Designing a minibinder against an acyl-ACP thioesterase

A phenylalanine sits on a loop of this target, between an arginine and a second phenylalanine, placing an oily ring right beside a positive charge. The protein is an acyl-ACP thioesterase from Lactobacillaceae, and its designed partner is a helical minibinder of 66 residues. All structures and outcomes here come from computational prediction, not measurement, and real binding may differ.

Target sequence: MTILNQFEMQHAIPYYECDASGHLTVAMLFRLLILASEQHSDALKVGPAAVKAYGGGWVIINYAGELTALPREGTTITIGTQIAAYNRFFVVRDFWVRAATGEELVRLQGLFAFMDLTKRKMVTIPSALIAPYQLTESRRLPKVPRPLTLEQPDPAWQGQAYRVRFFDIDLNNHVNNAVYFDWLLDPLGSEFLLHHLLVHVKMKYDHEVRAGEQVTSRFVTTPASDRVVTHHQICNSAGLAAEAEFEWVPA

Starting binder sequence: GAEEELAFLYFIAEFADVDWDATLDKAWDARKAKLSEEEQIALAKEIIPDPEELKKTREEFENFGK

Computed backbone of the complex, before any changes:
């Protein structure tokens, strides 16, 4: 059965996609989610090559969602995606990951805009790129939550600088969006990362970061009842490049 | 033009401090009614009546994706 709006793929997790905890890294999770969305659109003949032929590109605005656990090395997972809704300018995509047992490990939404890459402006989604999904345009969209922007300096903020490396830049001559998660998470340190499970993500991309720049990744931690909340900012010379809000439980 | 002003109405819905559902409804109705550029500019002023806030939001829109 061909499912026009829903796509799934299986993925066996090799050790080199994992960190020292033995779990798939957050950065690699998001790379795999985007790969699934690209394979979905390719199956419908509206993938990256078709988008480029229109002079356009999809731009991720923000993600939000929940996890029970990141999958472990040596397991096979099912990665799925669908368009949840779209209007003239925006697409909301669902993403999910299931364990081989059938347990849902990840459920996320992403908000995407269609950009004219020459003018660097938000433009109408070309009908030809969305029609193969055979969906009705929605009057309203699901809200994909965003992290809170903490406007005042907090002396408790901790931070670390990162230089943008050649290996961080992808085929589009921009920092790959997944690299931001490594910058966001690394300052938390190995003791924290080995002993906490990520259970909620809010991530927002504010502007691009280019090769040769240095960024600062800073965070503040707020305990709450049965979990820890961390608030993060990535800044470059132009200001706030990205922000995130994560929730964690003890491992 | 009219398309750019429609894009701005949708930007307001997603990114400004406004009633989410009501603003999406207004943007949808503007598109279906094929409102002129001028009519859509007037609608944006209705949604964000403070001129300084509207100007700030327009600047954010012009810098979006950069």
């Amino acid at each position: 059965m061909t499912i026009l709006n829903q796509f799934e793929m299986q993925h066996a997790i090799p050790y080199y996609e994992c960190d020292a905890s033995g779990h798939l890294t957050v950065a690699m999770l998001f790379r795999l989610l985007i790969l699934a969305s690209e394979q979905h659109s390719d199956a419908l003949k509206v993938g990256p090559a078709a988008v480029k032929a229109y002079g356009g590109g999809w731009v991720i605005i923000n993600y939000a969602g929940e996890l029970t656990a990141l999958p472990r090395e040596g397991t096979t997972i099912t990665i799925g995606t669908q368009i949840a809704a779209y209007n003239r300018f925006f697409v909301v995509r669902d993403f999910w990951v299931r364990a081989a047992t059938g347990e849902e490990l990840v459920r996320l939404q992403g908000l995407f805009a269609f950009m004219d890459l020459t003018k660097r402006k938000m433009v109408t989604i070309p009908s030809a790129l969305i029609a193969p999904y055979q969906l009705t345009e929605s009057r309203r969209l699901p809200k994909v939550p965003r992290p809170l922007t903490l406007e005042q300096p907090d002396p408790a903020w901790q931070g670390q600088a990162y230089r943008v490396r050649f290996f961080d830049i992808d085929l589009n001559n921009h920092v790959n969006n997944a690299v931001y998660f490594d910058w966001l998470l690394d300052p938390l340190g190995s003791e924290f990362l080995l002993h906490h499970l990520l259970v909620h993500v809010k991530m927002k991309y504010d502007h691009e970061v280019r090769a040769g720049e240095q960024v600062t990744s800073r965070f503040v931690t707020t305990p709450a009842s049965d979990r820890v909340v961390t608030h993060h900012q990535i800044c470059n010379s132009a200001g706030l490049a990205a922000e995130a809000e994560f929730e964690w439980v003890p491992a | 033009g009219a398309e750019e002003e429609l894009a701005f109405l949708y930007f307001i819905a997603e990114f400004a401090d406004v009633d989410w559902d009501a603003t999406l409804d207004k943007a949808w109705d503007a598109r279906k009614a094929k409102l002129s550029e001028e009519e859509q500019i007037a609608l944006a002023k209705e949604i964000i009546p403070d001129p300084e806030e509207l100007k700030k939001t327009r600047e954010e829109f012009e810098n979006f994706g950069k």

Every swap is made in the binder. Each variant is built from and compared with the incumbent, the best design so far, which at first is the starting sequence.

1. What happens if we swap Leu24 to Glu in helix 2 and Phe61 to Leu in helix 4? Result: a large predicted loss. In the incumbent, Leu24 rests against the target's Arg140, while Phe61 only grazes the target's Met122. The variant has no reliable placement on the target. An acid near an arginine sounds attractive, but Leu24 may be covering that arginine's nonpolar stem, and either swap could disturb the binder's fold.

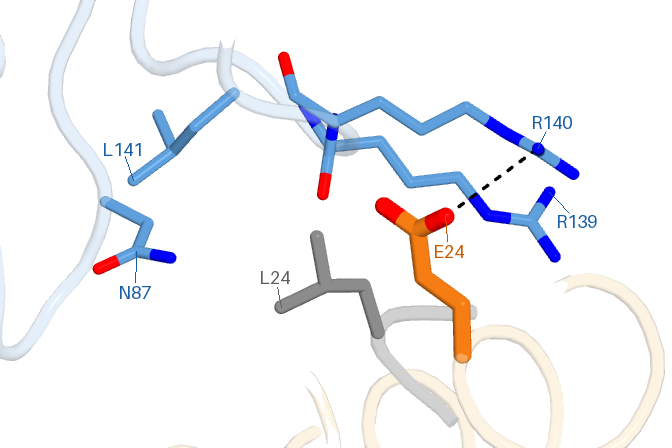
Leu24 to Glu, with the old side chain in gray, the new one in orange, and target residues Asn87, Arg139, Arg140 and Leu141 in blue. In every panel, a dashed line is a polar contact in that particular model; the text goes by what most predictions agree on, which may be fewer bonds.

2. How about Leu6 to Gly, alone, in helix 1? Result: the swap brings a predicted loss. Leu6 lies against the target's Phe89, which glycine hardly reaches, and the binder's Leu24 also loses its packing with the target's Arg140. Less cover for the ring is a likely cause, and glycine's flexibility may loosen the helix too.

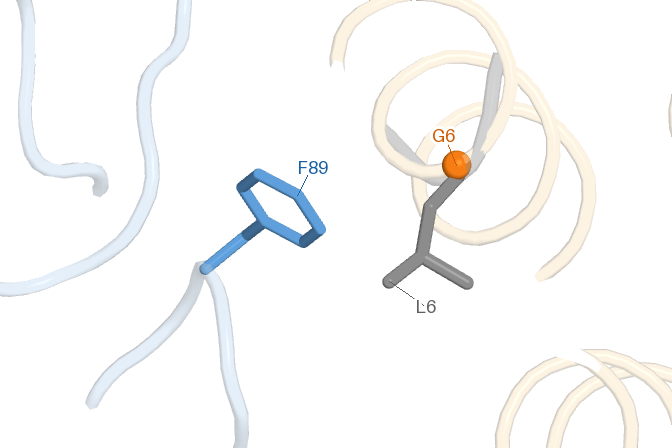
Leu6 to Gly beside the target's Phe89.

3. Suppose we change Tyr10 to Ile in helix 1 and Arg31 to Pro in helix 2? Result: the predicted loss is large. Tyr10 normally nestles against the target's Asn87, Phe89 and Phe90, and Arg31 forms a salt bridge with the target's Glu137. No trustworthy complex emerges for the variant. Isoleucine lacks a broad aromatic face and proline breaks helical hydrogen bonding, so either could be responsible.

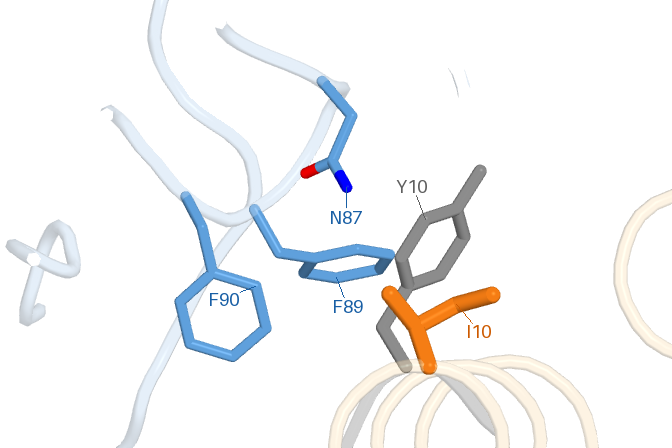
Tyr10 to Ile among target residues Asn87, Phe89 and Phe90.

4. What would you expect from Thr57 to Val in helix 4? Result: a predicted gain, and this variant becomes the incumbent. Neither side chain keeps a steady contact with the target. Elsewhere, the binder's Glu3 acquires a salt bridge to the target's Arg88. Replacing a hydroxyl with a methyl may improve the binder's own packing, but contacts at the swapped position do not explain the gain.

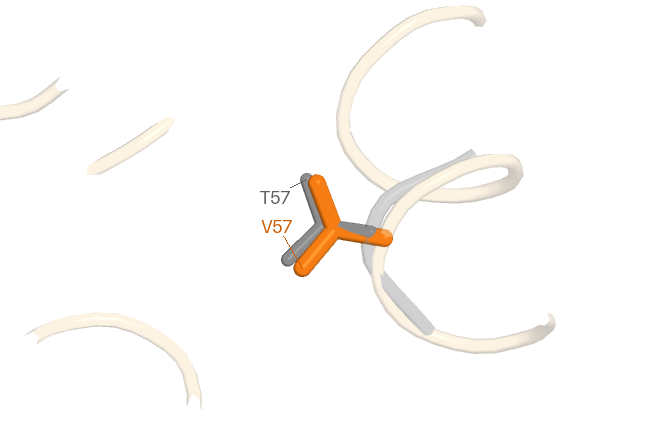
Thr57 to Val, with no target residue near enough to draw.

5. Staying within helix 1, what do Leu6 to Tyr and Glu14 to Gln do together? Result: they give a predicted loss. Tyr6 still leans on the target's Phe89. Gln14 touches the target's Leu111, but gives up glutamate's packing with the target's Phe90 and its salt bridge and backbone hydrogen bond to the target's Arg146. The binder's Phe15 also leaves Phe90, although its Trp20 gains a hydrogen bond to the target's Leu141 backbone. The missing charge is a plausible cause, though it is not tested alone.

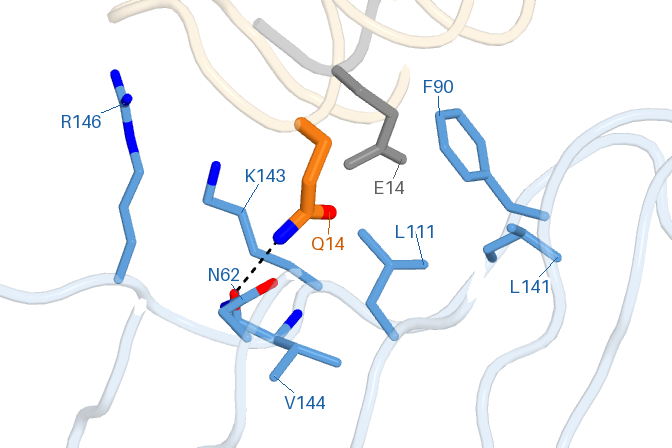
Glu14 to Gln, with target residues including Phe90, Leu111, Lys143 and Arg146.

6. What follows from Tyr10 to Asn with Leu24 to Pro? Result: a large loss is predicted. In this incumbent Tyr10 meets the target's Asn87 and Phe89, while Leu24 only brushes the target around Arg140. The variant cannot be placed with confidence, so we can only infer that asparagine is too small and polar to replace the ring, that proline distorts helix 2, or both.

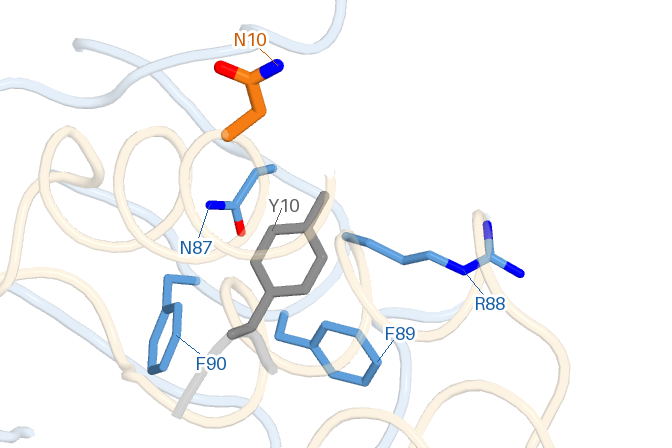
Tyr10 to Asn, overlaid on the incumbent's pose near target residues Asn87, Arg88, Phe89 and Phe90.

7. And if we swap Phe15 to Val in helix 1 and Trp28 to His in helix 2? Result: this pair produces a large predicted loss. Phe15 presses against the target's Ile61, Phe90 and Arg146, whereas Val15 offers just a backbone hydrogen bond to Arg146. Trp28 spans the target's Glu137, Ser138 and Arg139, whereas His28 keeps only Arg139, adding a hydrogen bond to its backbone. New contacts elsewhere, including a salt bridge from the binder's Glu60 to the target's Lys204, apparently cannot make up for the surface the larger side chains cover.

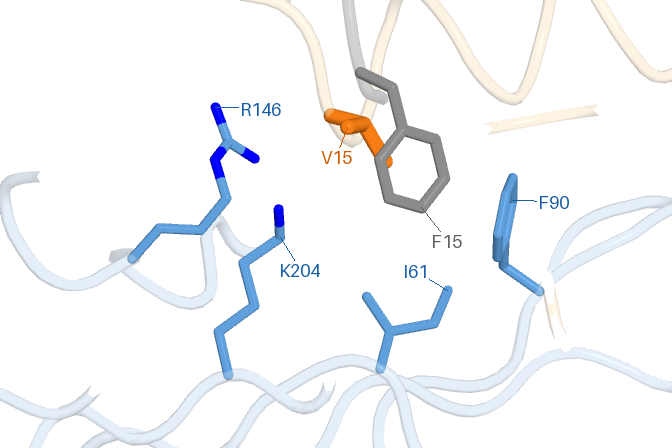
Phe15 to Val facing the target's Ile61, Phe90, Arg146 and Lys204.

8. Where do Glu3 to Ile in helix 1 and Trp28 to Tyr take us? Result: to a predicted loss. Glu3 makes a salt bridge with the target's Arg88 and a hydrogen bond with its Thr124, and isoleucine's side chain can make neither. Tyr28 holds the target's Arg139 but lets go of its Glu137 and Ser138. As with histidine, the smaller ring may cover too little of this loop, though the two swaps cannot be separated here.

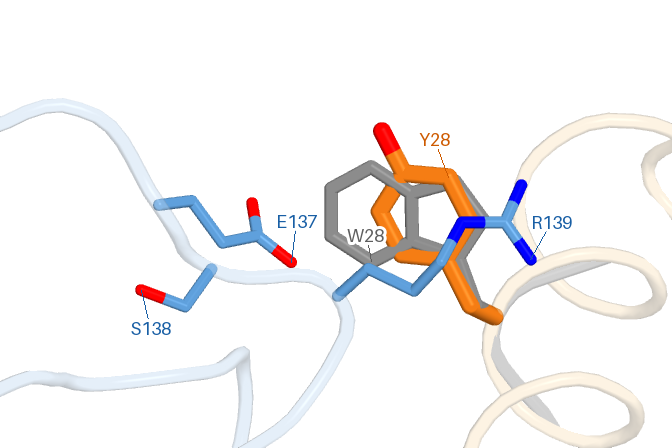
Trp28 to Tyr along the target's Glu137, Ser138 and Arg139.

9. What about Glu3 to Tyr combined with Tyr10 to Ser? Result: the variant shows a large predicted loss. No dependable binding arrangement is found. The swaps remove both the acid that pairs with the target's Arg88 and the ring that lies on its Asn87 and Phe89, so the hold on that loop probably suffers.

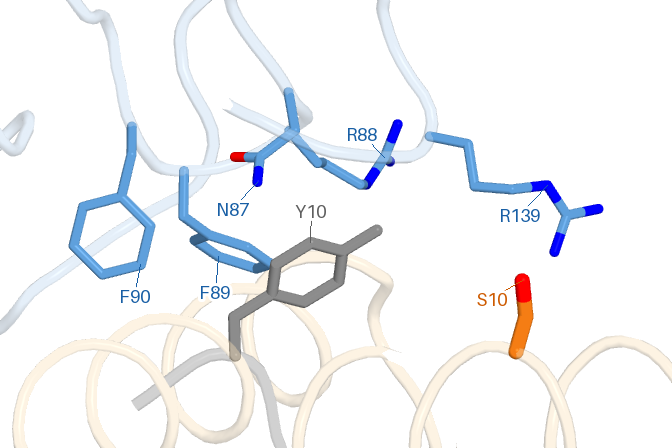
Tyr10 to Ser, superimposed on the incumbent's pose with target residues Asn87, Arg88, Phe89, Phe90 and Arg139.

10. In the loop at the binder's tail, what does Phe64 to Trp do? Result: essentially no predicted change, so the incumbent stays. Phe64 sits on the target's Ile61, Ala113, Met115 and Met122. Tryptophan keeps all but Ile61 and also reaches the target's Val59 and Lys121. This largely nonpolar strand surface seems to accept a bigger ring without rewarding it.

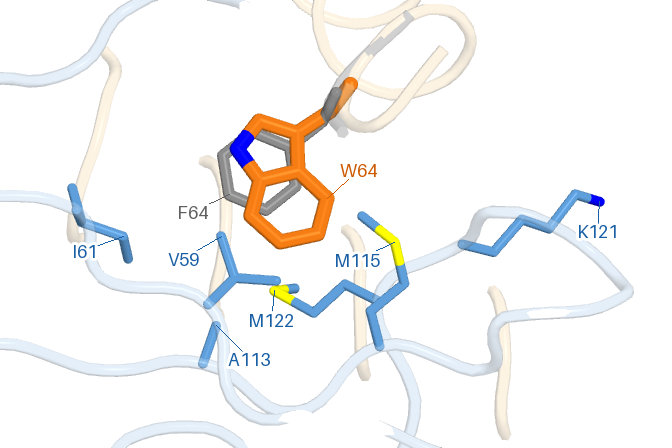
Phe64 to Trp over target residues Val59, Ile61, Ala113, Met115, Lys121 and Met122.

11. How do Asp21 to Glu and Arg31 to Gln, both in helix 2, fare? Result: a gain is predicted, and both swaps pass into the incumbent. Glu21 preserves aspartate's packing and salt bridge with the target's Arg140. Arg31 pairs with the target's Glu137, but also puts its positive charge close to the target's Arg88. Neutral Gln31 still lies against Arg88 and now hydrogen bonds to Glu137. Relief of repulsion is a reasonable reading, although neither swap is isolated.

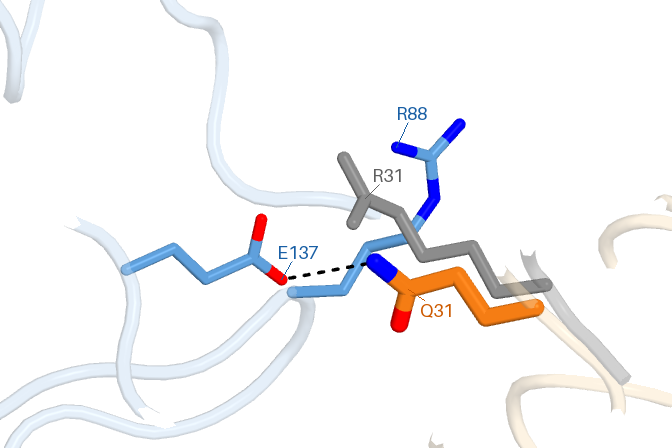
Arg31 to Gln next to the target's Arg88 and Glu137.

12. What is your guess for Tyr10 to Phe with Phe15 to Glu? Result: a predicted loss. Phe10 contacts the target's Asn87, Phe89 and Phe90, so the hydroxyl appears unnecessary for that packing. Glu15 abandons the target's Ile61 and Phe90 and forms salt bridges with its Arg146 and Lys204, while the binder's Glu14 loses its own bridge to Arg146. The neighboring acids may be competing for that arginine while leaving nonpolar surface bare.

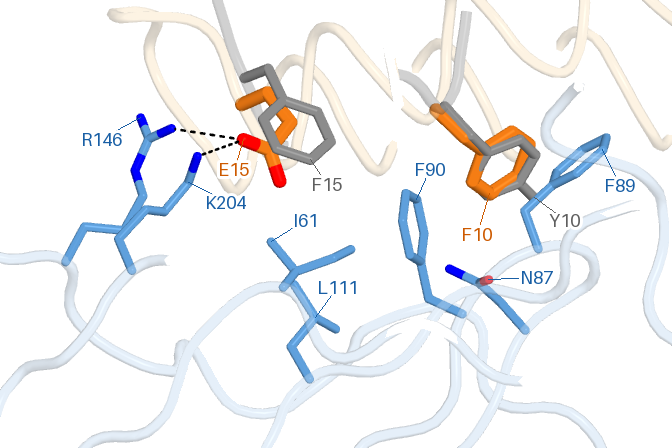
Phe15 to Glu and Tyr10 to Phe, with target residues including Ile61, Phe89, Phe90 and Arg146.

13. Near the start of helix 1, what comes of Glu4 to Ala and Ala7 to Leu? Result: the prediction is a loss. Ala4 cannot keep glutamate's salt bridge to the target's Lys121. Leu7 retains alanine's contact with the target's Phe89 and extends to its Val123 and Thr124, but the binder's Phe64 slips off the target's Met115. The lost charge pair may outweigh the added packing, or leucine's bulk may shift the binder.

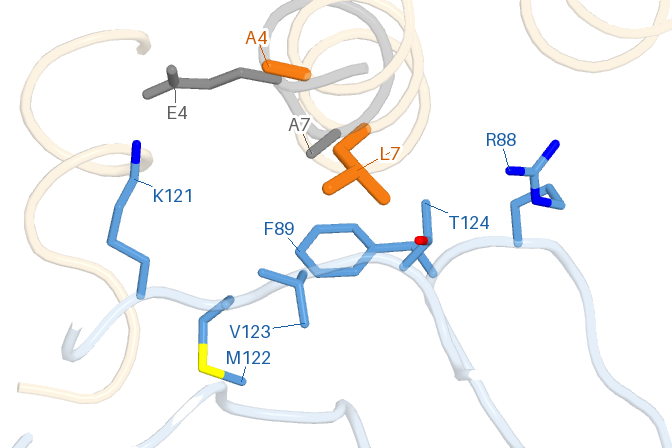
Ala7 to Leu and Glu4 to Ala, with target residues including Phe89, Lys121, Val123 and Thr124.

14. What if helix 2 takes Trp20 to Tyr and Glu21 to Asp? Result: a predicted gain makes this the incumbent. Trp20 touches the target's Leu141, Pro142 and Lys143, while Tyr20 keeps only Lys143. Asp21, the starting residue restored, still pairs with the target's Arg140. Meanwhile the binder's Glu14 gains a salt bridge to Lys143 and packing with the target's Leu111. The smaller ring may let the lysine approach Glu14, but the gain belongs to the two swaps together.

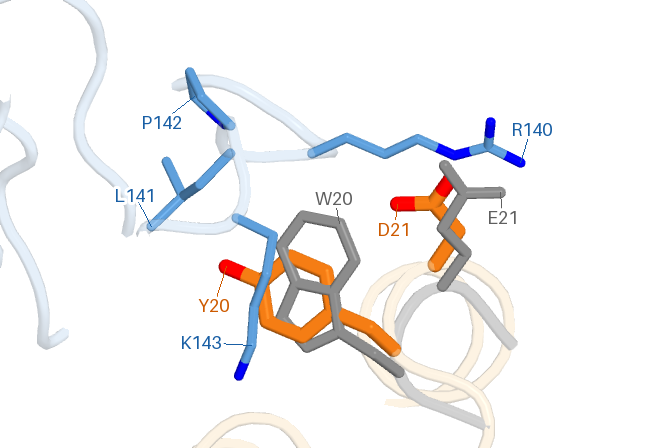
Trp20 to Tyr and Glu21 to Asp beside the target's Arg140, Leu141, Pro142 and Lys143.

15. Back at the tail, how does Phe64 to Tyr compare? Result: the prediction is about level, and Phe64 is kept. Tyrosine stays on the target's Met115 but loses its Ile61 and Met122, while the binder's Leu6 picks up the target's Arg88. Taken with the tryptophan variant, this suggests a position tolerant of different aromatic rings.

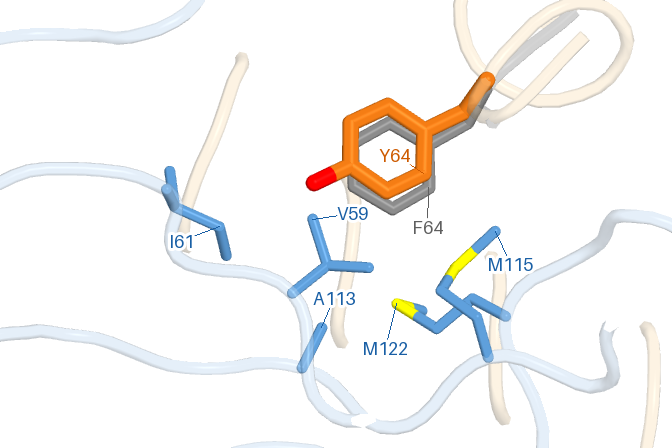
Phe64 to Tyr near target residues Val59, Ile61, Ala113, Met115 and Met122.

16. What happens when Glu3 to Ile is paired with Gln31 to His? Result: no appreciable predicted gain or loss, and neither swap is carried forward. Ile3 trades the salt bridge to the target's Arg88 and the hydrogen bond to its Thr124 for packing against Thr124. His31 remains against Arg88 without the hydrogen bond to the target's Glu137, and the binder's Tyr10 now meets Arg88 too. New packing may offset the lost polar bonds. This hints that Trp28 to Tyr matters more in variant 8, though the incumbents differ.

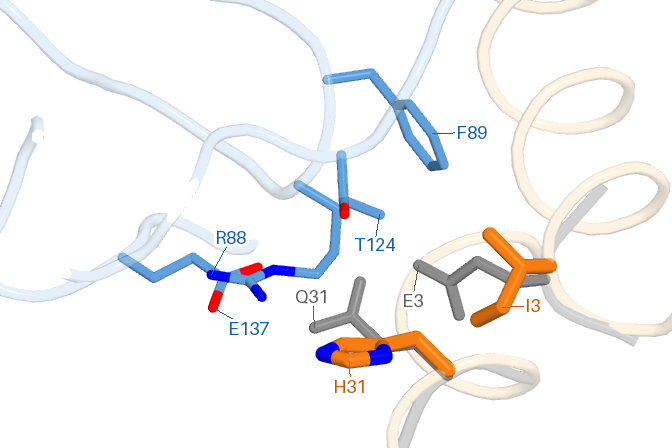
Glu3 to Ile and Gln31 to His with the target's Arg88, Phe89, Thr124 and Glu137.

17. How does the binder respond to Leu6 to Gly with Tyr10 to Val? Result: with a large predicted loss. Both original side chains lie on the target's Phe89, and Tyr10 also meets its Asn87 and Phe90. The variant's position on the target is left uncertain. Glycine alone is already unfavorable in variant 2, and removing the neighboring ring probably compounds the damage.

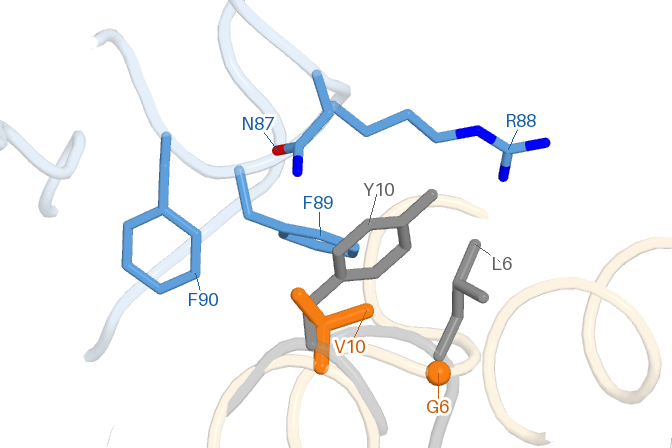
Tyr10 to Val and Leu6 to Gly around target residues Asn87, Arg88, Phe89 and Phe90.

The best design overall is variant 14, a large predicted gain over the start, with a confidently modelled interface. It carries Trp20 to Tyr, Arg31 to Gln and Thr57 to Val.

Final binder sequence: GAEEELAFLYFIAEFADVDYDATLDKAWDAQKAKLSEEEQIALAKEIIPDPEELKKVREEFENFGK

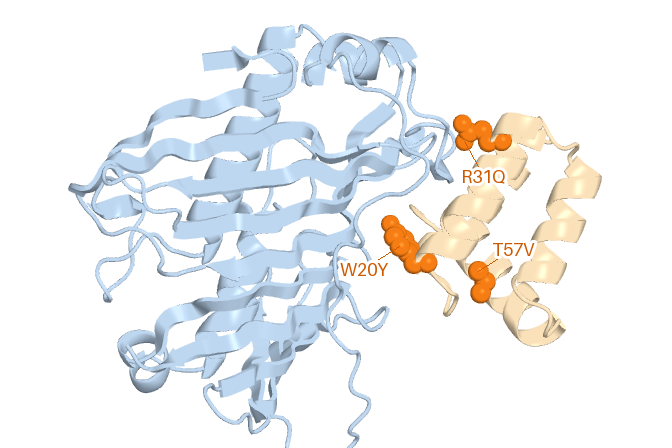
The whole final complex, with the target in pale blue, the binder in pale orange, and side chains that differ from the start as orange spheres.

So what does this target want from a binder? The predictions favor nonpolar cover for the target's Phe89, Phe90 and Ile61, supplied by the binder's Leu6, an aromatic ring at position 10, and Phe15. They also favor the binder's broad Trp28 along the target loop from Glu137 to Arg139. Around this packing, they favor acids facing basic residues: binder Glu4 with target Lys121, binder Glu14 with target Lys143 and Arg146, and an acid at binder position 21 with target Arg140. The binder's Asp25 and Asp29 also pair with the target's Arg139, but are never varied.

Elsewhere in the binder, the favored combination has Tyr20, Val57 away from the interface, and a neutral residue at position 31 beside the target's Arg88. Binder position 64 accepts Phe, Trp or Tyr, and position 3 shows some latitude. The predictions argue against glycine at binder position 6, nonaromatic residues at 10 or 15, smaller rings at 28, an acid at 24, and proline in helix 2. Most of these warnings come from paired swaps, so they are firmer for the combinations than for any single residue.